# Substitutions in a minibinder against a DUF58 domain-containing protein

The target was a DUF58 domain-containing protein: MATVTFRDETTTGRATAEWQVAGQPARMTVRELIRLRVREEVTRHNARPGDRFHGLVRPDDAETELDGHRLREPRRIDWERQAEIAEHAFLANGFFVLLGDRQAEDLDEVVDLDTAPGAVFVKLVALAGG

The starting minibinder was: SLVARLEFRMPGGARLNLKFYNLDDKPDAVNYLMEASYPPDLTPEQRGDAIDFARYLARRRGLPESSITAEEEVFDPDSGRNVLRTTFDLSR

Predicted structure:
């Protein structure tokens, strides 16, 4: 069994989140890593649904802000829909998954968690107003 | 000497290539060079994203923006790519 460390960063170099998920297979696909983190963040949100989702990618009918995604109204998030959105964003390079110093490029690529230090999710962020 | 070579695919498919050099060629070096190469026909937004990402990767390698002493962009006719050359001095 392996523990996955998720770390979120922006191109400004700020770590915006870090957490661990224990009890995972030692080998996982990139798809499975993305879906695992999406399930975790949606489960957390749905336990106390507010009007701000602090997840990887923008859900439907939301606006991205510096601190998460603001929903038009408090609501639950469908985790499978959110996972689809995240997978499409990954394939479009809307965020990067870094494994050490390399970019993961394929959802079906297998990651060996015994040798990889964890996954860093990086968003390309154009700074508003510089 | 070359200490790292990285390649990333940016949104829109453009490839960003990075090379990092130790200019002092010794274990406690403080002078480094980053060469970031990308297509010359990027939009200003795409170019900004590529440069931001290159600087982020430099920061992850211990080369913060505060240590930059020189930077220039040149077109390399042999590769057909723009190359941004950023010099770092960690003694500052």
């Amino acid at each position: 069994m392996a523990t996955v460390t998720f770390r979120d960063e922006t191109t400004t170099g700020r770590a915006t989140a870090e957490w661990q998920v224990a009890g995972q297979p030692a080998r996982m696909t990139v798809r499975e890593l993305i879906r695992l983190r999406v399930r975790e963040e949606v489960t957390r949100h749905n336990a106390r649904p507010g009007d701000r989702f602090h997840g990887l990618v923008r859900p439907d009918d939301a606006e991205t802000e510096l601190d998460g995604h603001r929903l038009r109204e408090p609501r639950r998030i469908d985790w499978e829909r959110q996972a689809e959105i995240a997978e499409h964003a990954f394939l479009a390079n809307g965020f990067f998954v870094l494994l050490g110093d390399r970019q993961a490029e394929d959802l079906d690529e297998v990651v060996d968690l015994d040798t990889a230090p964890g996954a860093v999710f990086v968003k390309l962020v154009a700074l508003a107003g510089g | 000497s070359l200490v790292a070579r990285l390649e990333f695919r940016m949104p829109g498919g453009a490839r960003l290539n990075l090379k990092f050099y130790n200019l002092d060629d010794k274990p406690d070096a403080v002078n480094y060079l980053m060469e970031a190469s990308y297509p010359p026909d990027l939009t200003p937004e795409q170019r900004g994203d590529a440069i931001d990402f290159a600087r982020y990767l430099a920061r992850r390698r211990g080369l913060p923006e505060s240590s930059i002493t020189a930077e220039e962009e040149v077109f390399d006719p042999d590769s057909g790519r723009n190359v941004l050359r950023t010099t770092f001095d960690l003694s500052r």

Every structure and binding effect described here was computed rather than measured.

## Candidate 1: F53->H

With the starting design as the reference, F53->H sharply lowered predicted affinity. F53, on the binder's first helix, had rested against target F96 and L124, whereas the histidine variant could not be placed reliably on the target. A smaller, more polar ring was probably a poor partner for those hydrophobic residues.

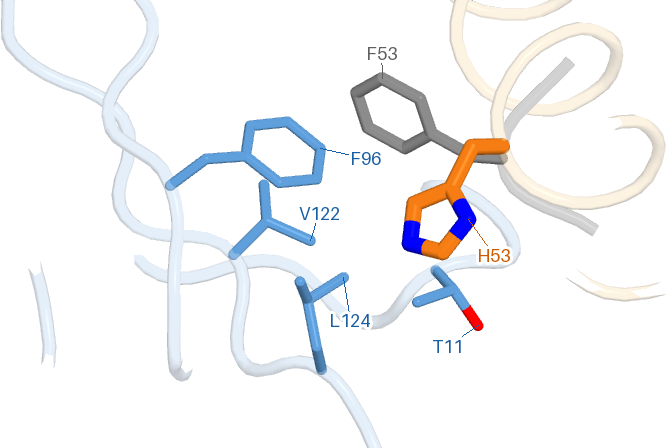
Binder F53->H near target T11, F96, V122 and L124, with the old side chain gray, the new one orange and target residues blue. The close-ups each come from a single predicted structure, whose polar contacts are dashed; the discussion ignores those that don't recur across predictions.

## Candidate 2: F8->D

Once F8->D was introduced, the modelled interaction weakened greatly. F8, on the binder's first strand, had lain against target F96, L98 and Q103, and the variant had no dependable binding geometry. One plausible cause was the cost of putting a negative charge beside a partly hydrophobic surface.

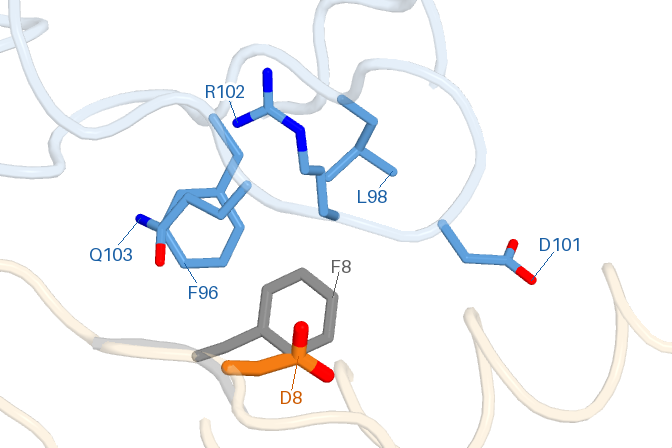
Binder F8->D, laid onto the reference pose, with target F96, L98, D101 and Q103.

## Candidate 3: R60->K

Predicted binding by the R60->K variant resembled that of the reference, which stayed in place. R60, on the binder's first helix, had formed a salt bridge with target E9, leaned on L98 and hydrogen-bonded to the G100 backbone. Lysine kept only the salt bridge and sat near the like charge of target R7, while binder F53 gained contact with target T11. Another long, positive side chain was apparently an adequate replacement.

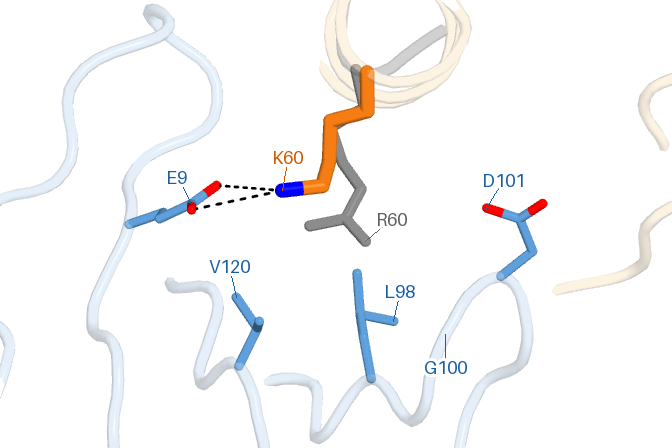
Binder R60->K beside target E9, L98 and G100.

## Candidate 4: F53->Y/R61->A

The change was F53->Y/R61->A, and the predicted hold on the target was far looser. It added a hydroxyl to the ring facing target F96 and L124 and removed the same helix's salt bridge to target D101. No trustworthy arrangement of the complex emerged, and this candidate alone could not show which substitution did the harm.

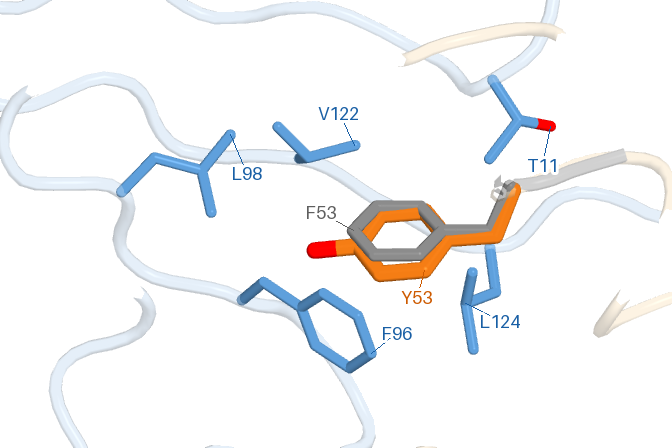
Binder F53->Y, superimposed on the reference pose, with target F96, L98 and L124.

## Candidate 5: F8->N

With F8->N, the binder was expected to bind much as before, so the reference was unchanged. Asparagine kept the contact with target Q103 but gave up F96 and L98, and binder M10 and P11 also lost some packing. The aromatic ring thus seemed dispensable. Since asparagine and aspartate are similar in size, the penalty for F8->D more likely came from its charge.

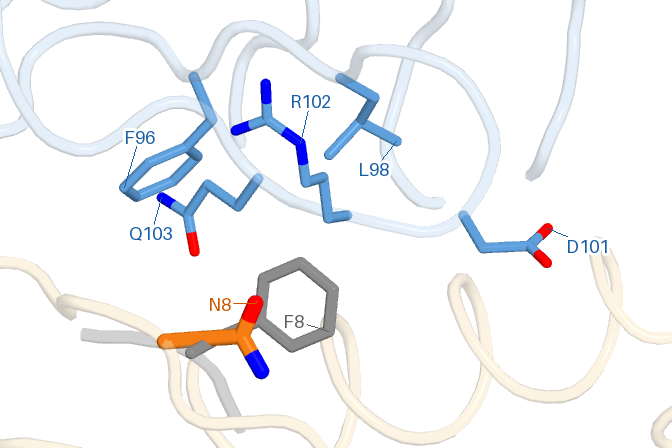
Binder F8->N with target F96, L98 and Q103.

## Candidate 6: R60->A

Applied to the reference, R60->A strongly disfavored predicted binding and left the binder's placement uncertain. Alanine was too short to replace the arginine's contacts with target E9, L98 and G100. Taken with the tolerated lysine, this suggested that the position needed reach, positive charge or both.

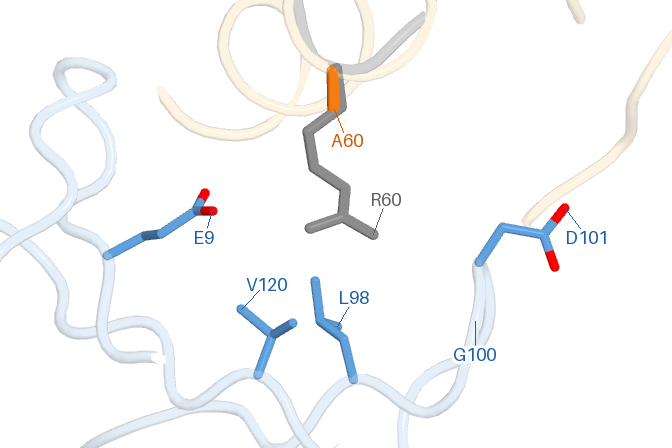
Binder R60->A near target E9, L98 and G100.

## Candidate 7: A14->F/D52->E

Against the reference, A14->F/D52->E raised predicted affinity by a wide margin, and both substitutions were carried forward. D52, on the binder's first helix, had only grazed target T11 and V125. Glutamate, one methylene longer, packed against both and hydrogen-bonded to T11 and the V125 backbone. Position 14, on the binder's second strand, had no consistent target contact before or after.

Elsewhere, binder R9 took over from M10 in hydrogen bonding to target N93, and binder R60 lost its salt bridge to target E9. The glutamate's extra reach was an appealing explanation for the gain, but neither substitution was tested alone, so the credit belonged to the pair.

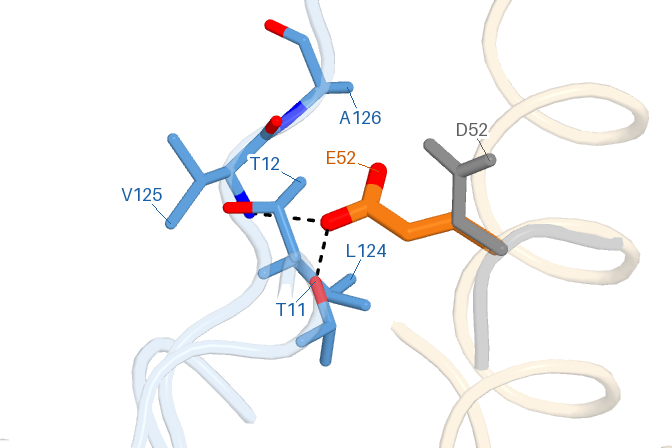
Binder D52->E with target T11, L124 and V125.

## Candidate 8: Y56->W

Once Y56->W was made in the new reference, the computed interaction became much weaker. Y56, on the binder's first helix, had nestled among target E9, T11, L98 and V122 and hydrogen-bonded to E9. The tryptophan variant gave no convincing complex. Its larger ring probably fitted this site poorly, and it also lacked the tyrosine hydroxyl.

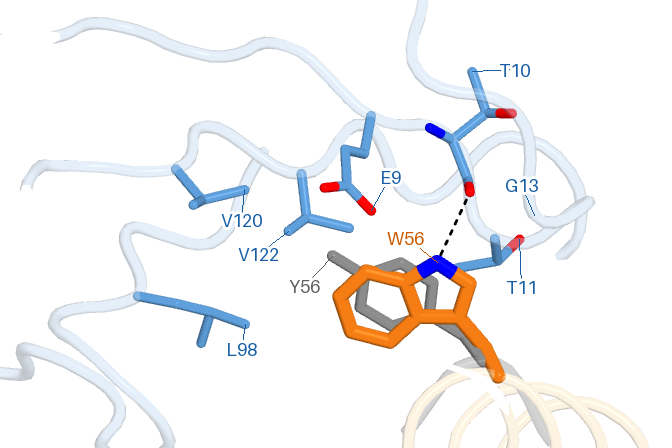
Binder Y56->W among target E9, T11, L98 and V122.

## Candidate 9: M34->L

Predicted binding by the M34->L variant trailed that of the reference. Neither side chain, on the binder's third strand, made lasting contact with the target. At the interface, the backbone hydrogen bond to target N93 moved from binder R9 back to M10, and binder R60 regained its bridge to target E9 while leaving L98. These mixed shifts did not explain the loss, though altered packing within the binder was possible.

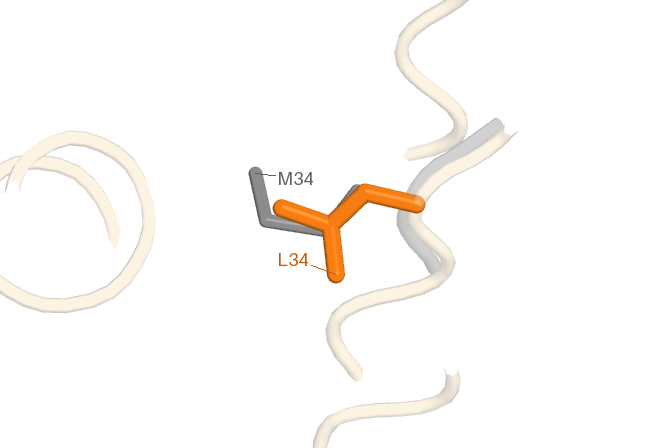
Binder M34->L, with no target residue near enough to draw.

## Candidate 10: E7->S

The substitution was E7->S, and the modelled hold on the target was tighter, making this the new reference. E7, on the binder's first strand, had no stable partner on the target, and serine merely brushed target Q103. So faint a contact hardly accounted for the gain. Removing a negative charge from a strand that ran beside the target's D101 to E105 stretch may have helped.

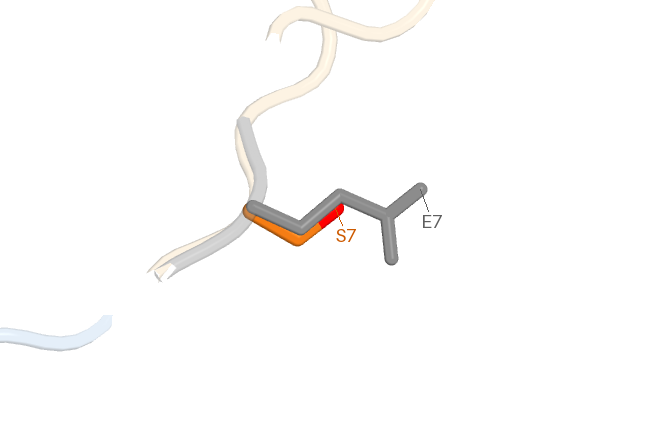
Binder E7->S, with no target residue within drawing range.

## Candidate 11: R15->N/R61->E

With R15->N/R61->E, the binder was predicted to bind far less avidly, and its position on the target became unclear. R15, on the binder's second strand, had formed a salt bridge with target E105, as binder R61 had with target D101. The pair removed both positive charges and presumably set a repelling acid opposite D101. Their individual costs could not be separated.

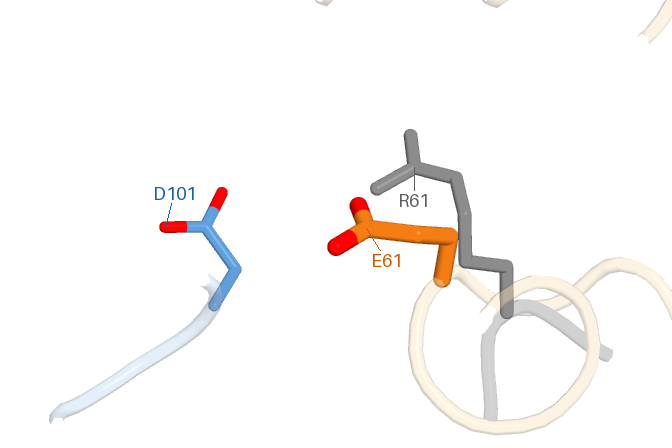
Binder R61->E beside target D101.

## Candidate 12: R15->Y

Applied to the reference, R15->Y disfavored computed binding. The salt bridge to target E105 gave way to a glancing contact with the same residue. A neutral ring could not supply the same charge pairing, which suggested that the arginine was useful in its own right.

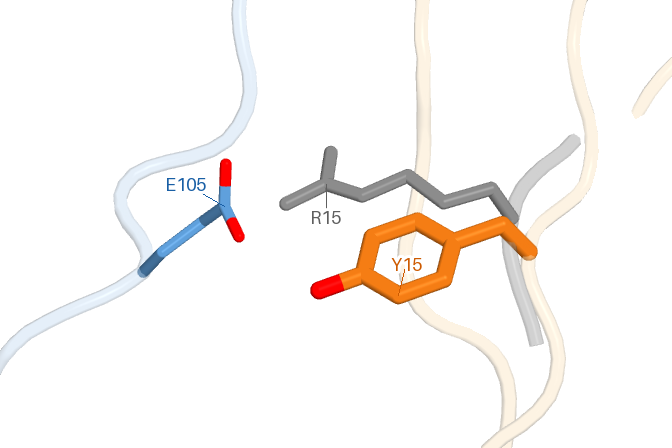
Binder R15->Y next to target E105.

## Candidate 13: R59->I

With the reference as the baseline, R59->I raised predicted affinity greatly and was carried forward. The arginine, on the binder's first helix, had hydrogen-bonded to the backbone of target T11. Isoleucine instead sat against target T12, and binder Y56 gained contact with target G13. A compact hydrophobic side chain may have let this target loop settle more snugly on the helix than a long, flexible, charged one did.

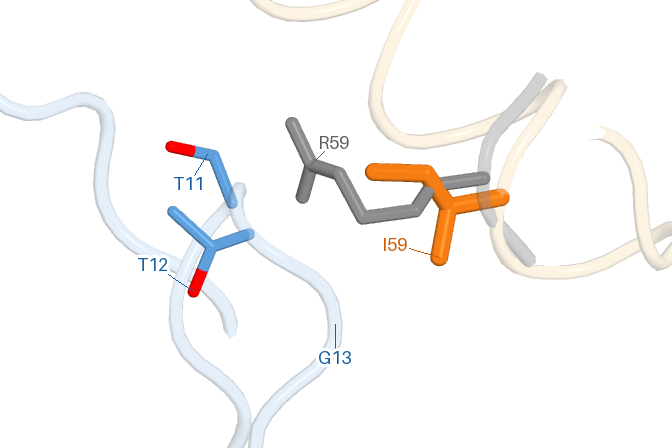
Binder R59->I with target T11, T12 and G13.

## Candidate 14: P11->D

Once P11->D was introduced, the predicted interaction weakened. The proline, in a binder loop, had pressed against target N93 and L124, while aspartate only skimmed target A92 and N93. Losing the nonpolar contact with L124 probably mattered, and the loop may also have missed proline's rigidity.

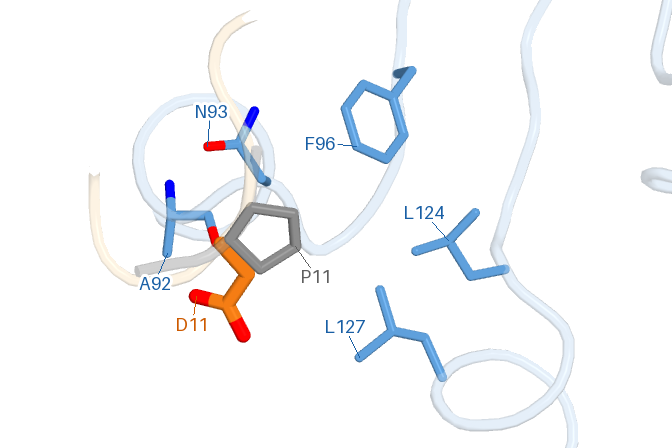
Binder P11->D near target A92, N93 and L124.

## Candidate 15: F53->Y

Modelled binding by the F53->Y variant fell far behind that of the reference. Tyrosine still lay against target F96 and L124, while binder F8 gained contact with target R102 and binder Y56 lost target T10. Those small shifts did not explain so large a drop. A likely cause was burial of a hydroxyl against hydrophobic residues, in keeping with the histidine result. This substitution might therefore have been enough to account for candidate 4, although the background differed.

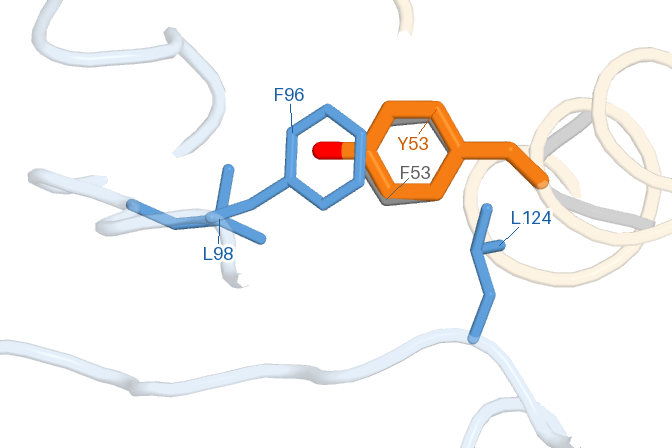
Binder F53->Y with target F96, L98 and L124.

## Candidate 16: F53->T/Y56->F

The change was F53->T/Y56->F, and the computed hold on the target was much looser. Threonine scarcely reached target F96 and L124. Phenylalanine at binder position 56 kept most of the tyrosine's neighbors but lost both the hydrogen bond and the packing with target E9. Binder F8 picked up target L98, evidently without compensating. Either substitution could have been costly, so the value of the Y56 hydroxyl remained unresolved.

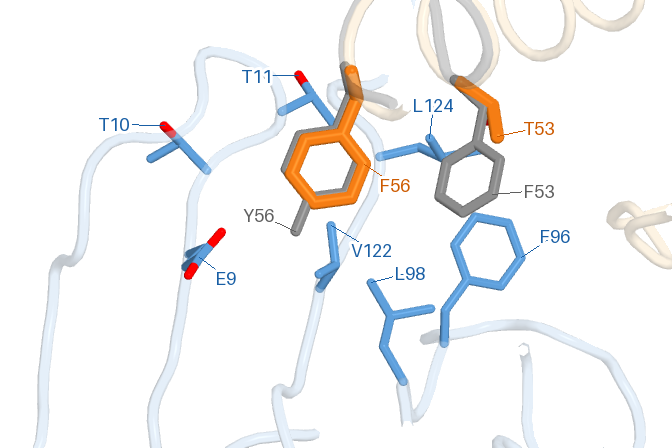
Binder F53->T/Y56->F among target E9, T11, F96, L98, V122 and L124.

## The best design and what the target wanted

Candidate 13 ranked highest, carrying E7->S/A14->F/D52->E/R59->I. Its predicted binding was far better than that of the starting design, and its interface was modelled with confidence.

Its sequence was: SLVARLSFRMPGGFRLNLKFYNLDDKPDAVNYLMEASYPPDLTPEQRGDAIEFARYLAIRRGLPESSITAEEEVFDPDSGRNVLRTTFDLSR

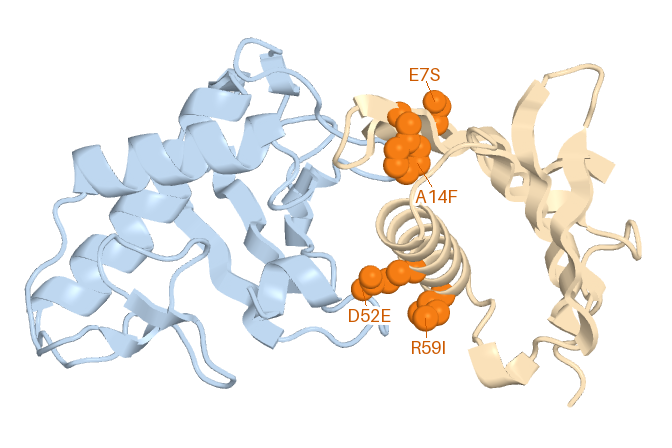
The whole final complex, with the target pale blue, the binder pale orange and side chains that differ from the start as orange spheres.

The predictions favored an interface carried mainly by the binder's first helix, with phenylalanine at 53 against target F96 and L124, and tyrosine at 56 among target E9, T11, L98 and V122. Beside these, they favored a compact hydrophobic residue at binder position 59 against target T12. Glutamate at 52 reached target T11 and V125, though its benefit was seen only together with binder F14.

Around that center, the predictions favored long, positive side chains facing the target's acids: arginine or lysine at 60 for E9, and arginine at 15 for E105. Arginine at 61, opposite target D101, also seemed worth keeping, although it was changed only in pairs. Elsewhere on the binder, serine was preferred at 7, proline at 11 and methionine at 34, while position 8 accepted phenylalanine or neutral asparagine.

The predictions argued against polar replacements at binder position 53, a bulkier ring at 56, shortening 60 to alanine, and acidic residues at 8, 11 and probably 61.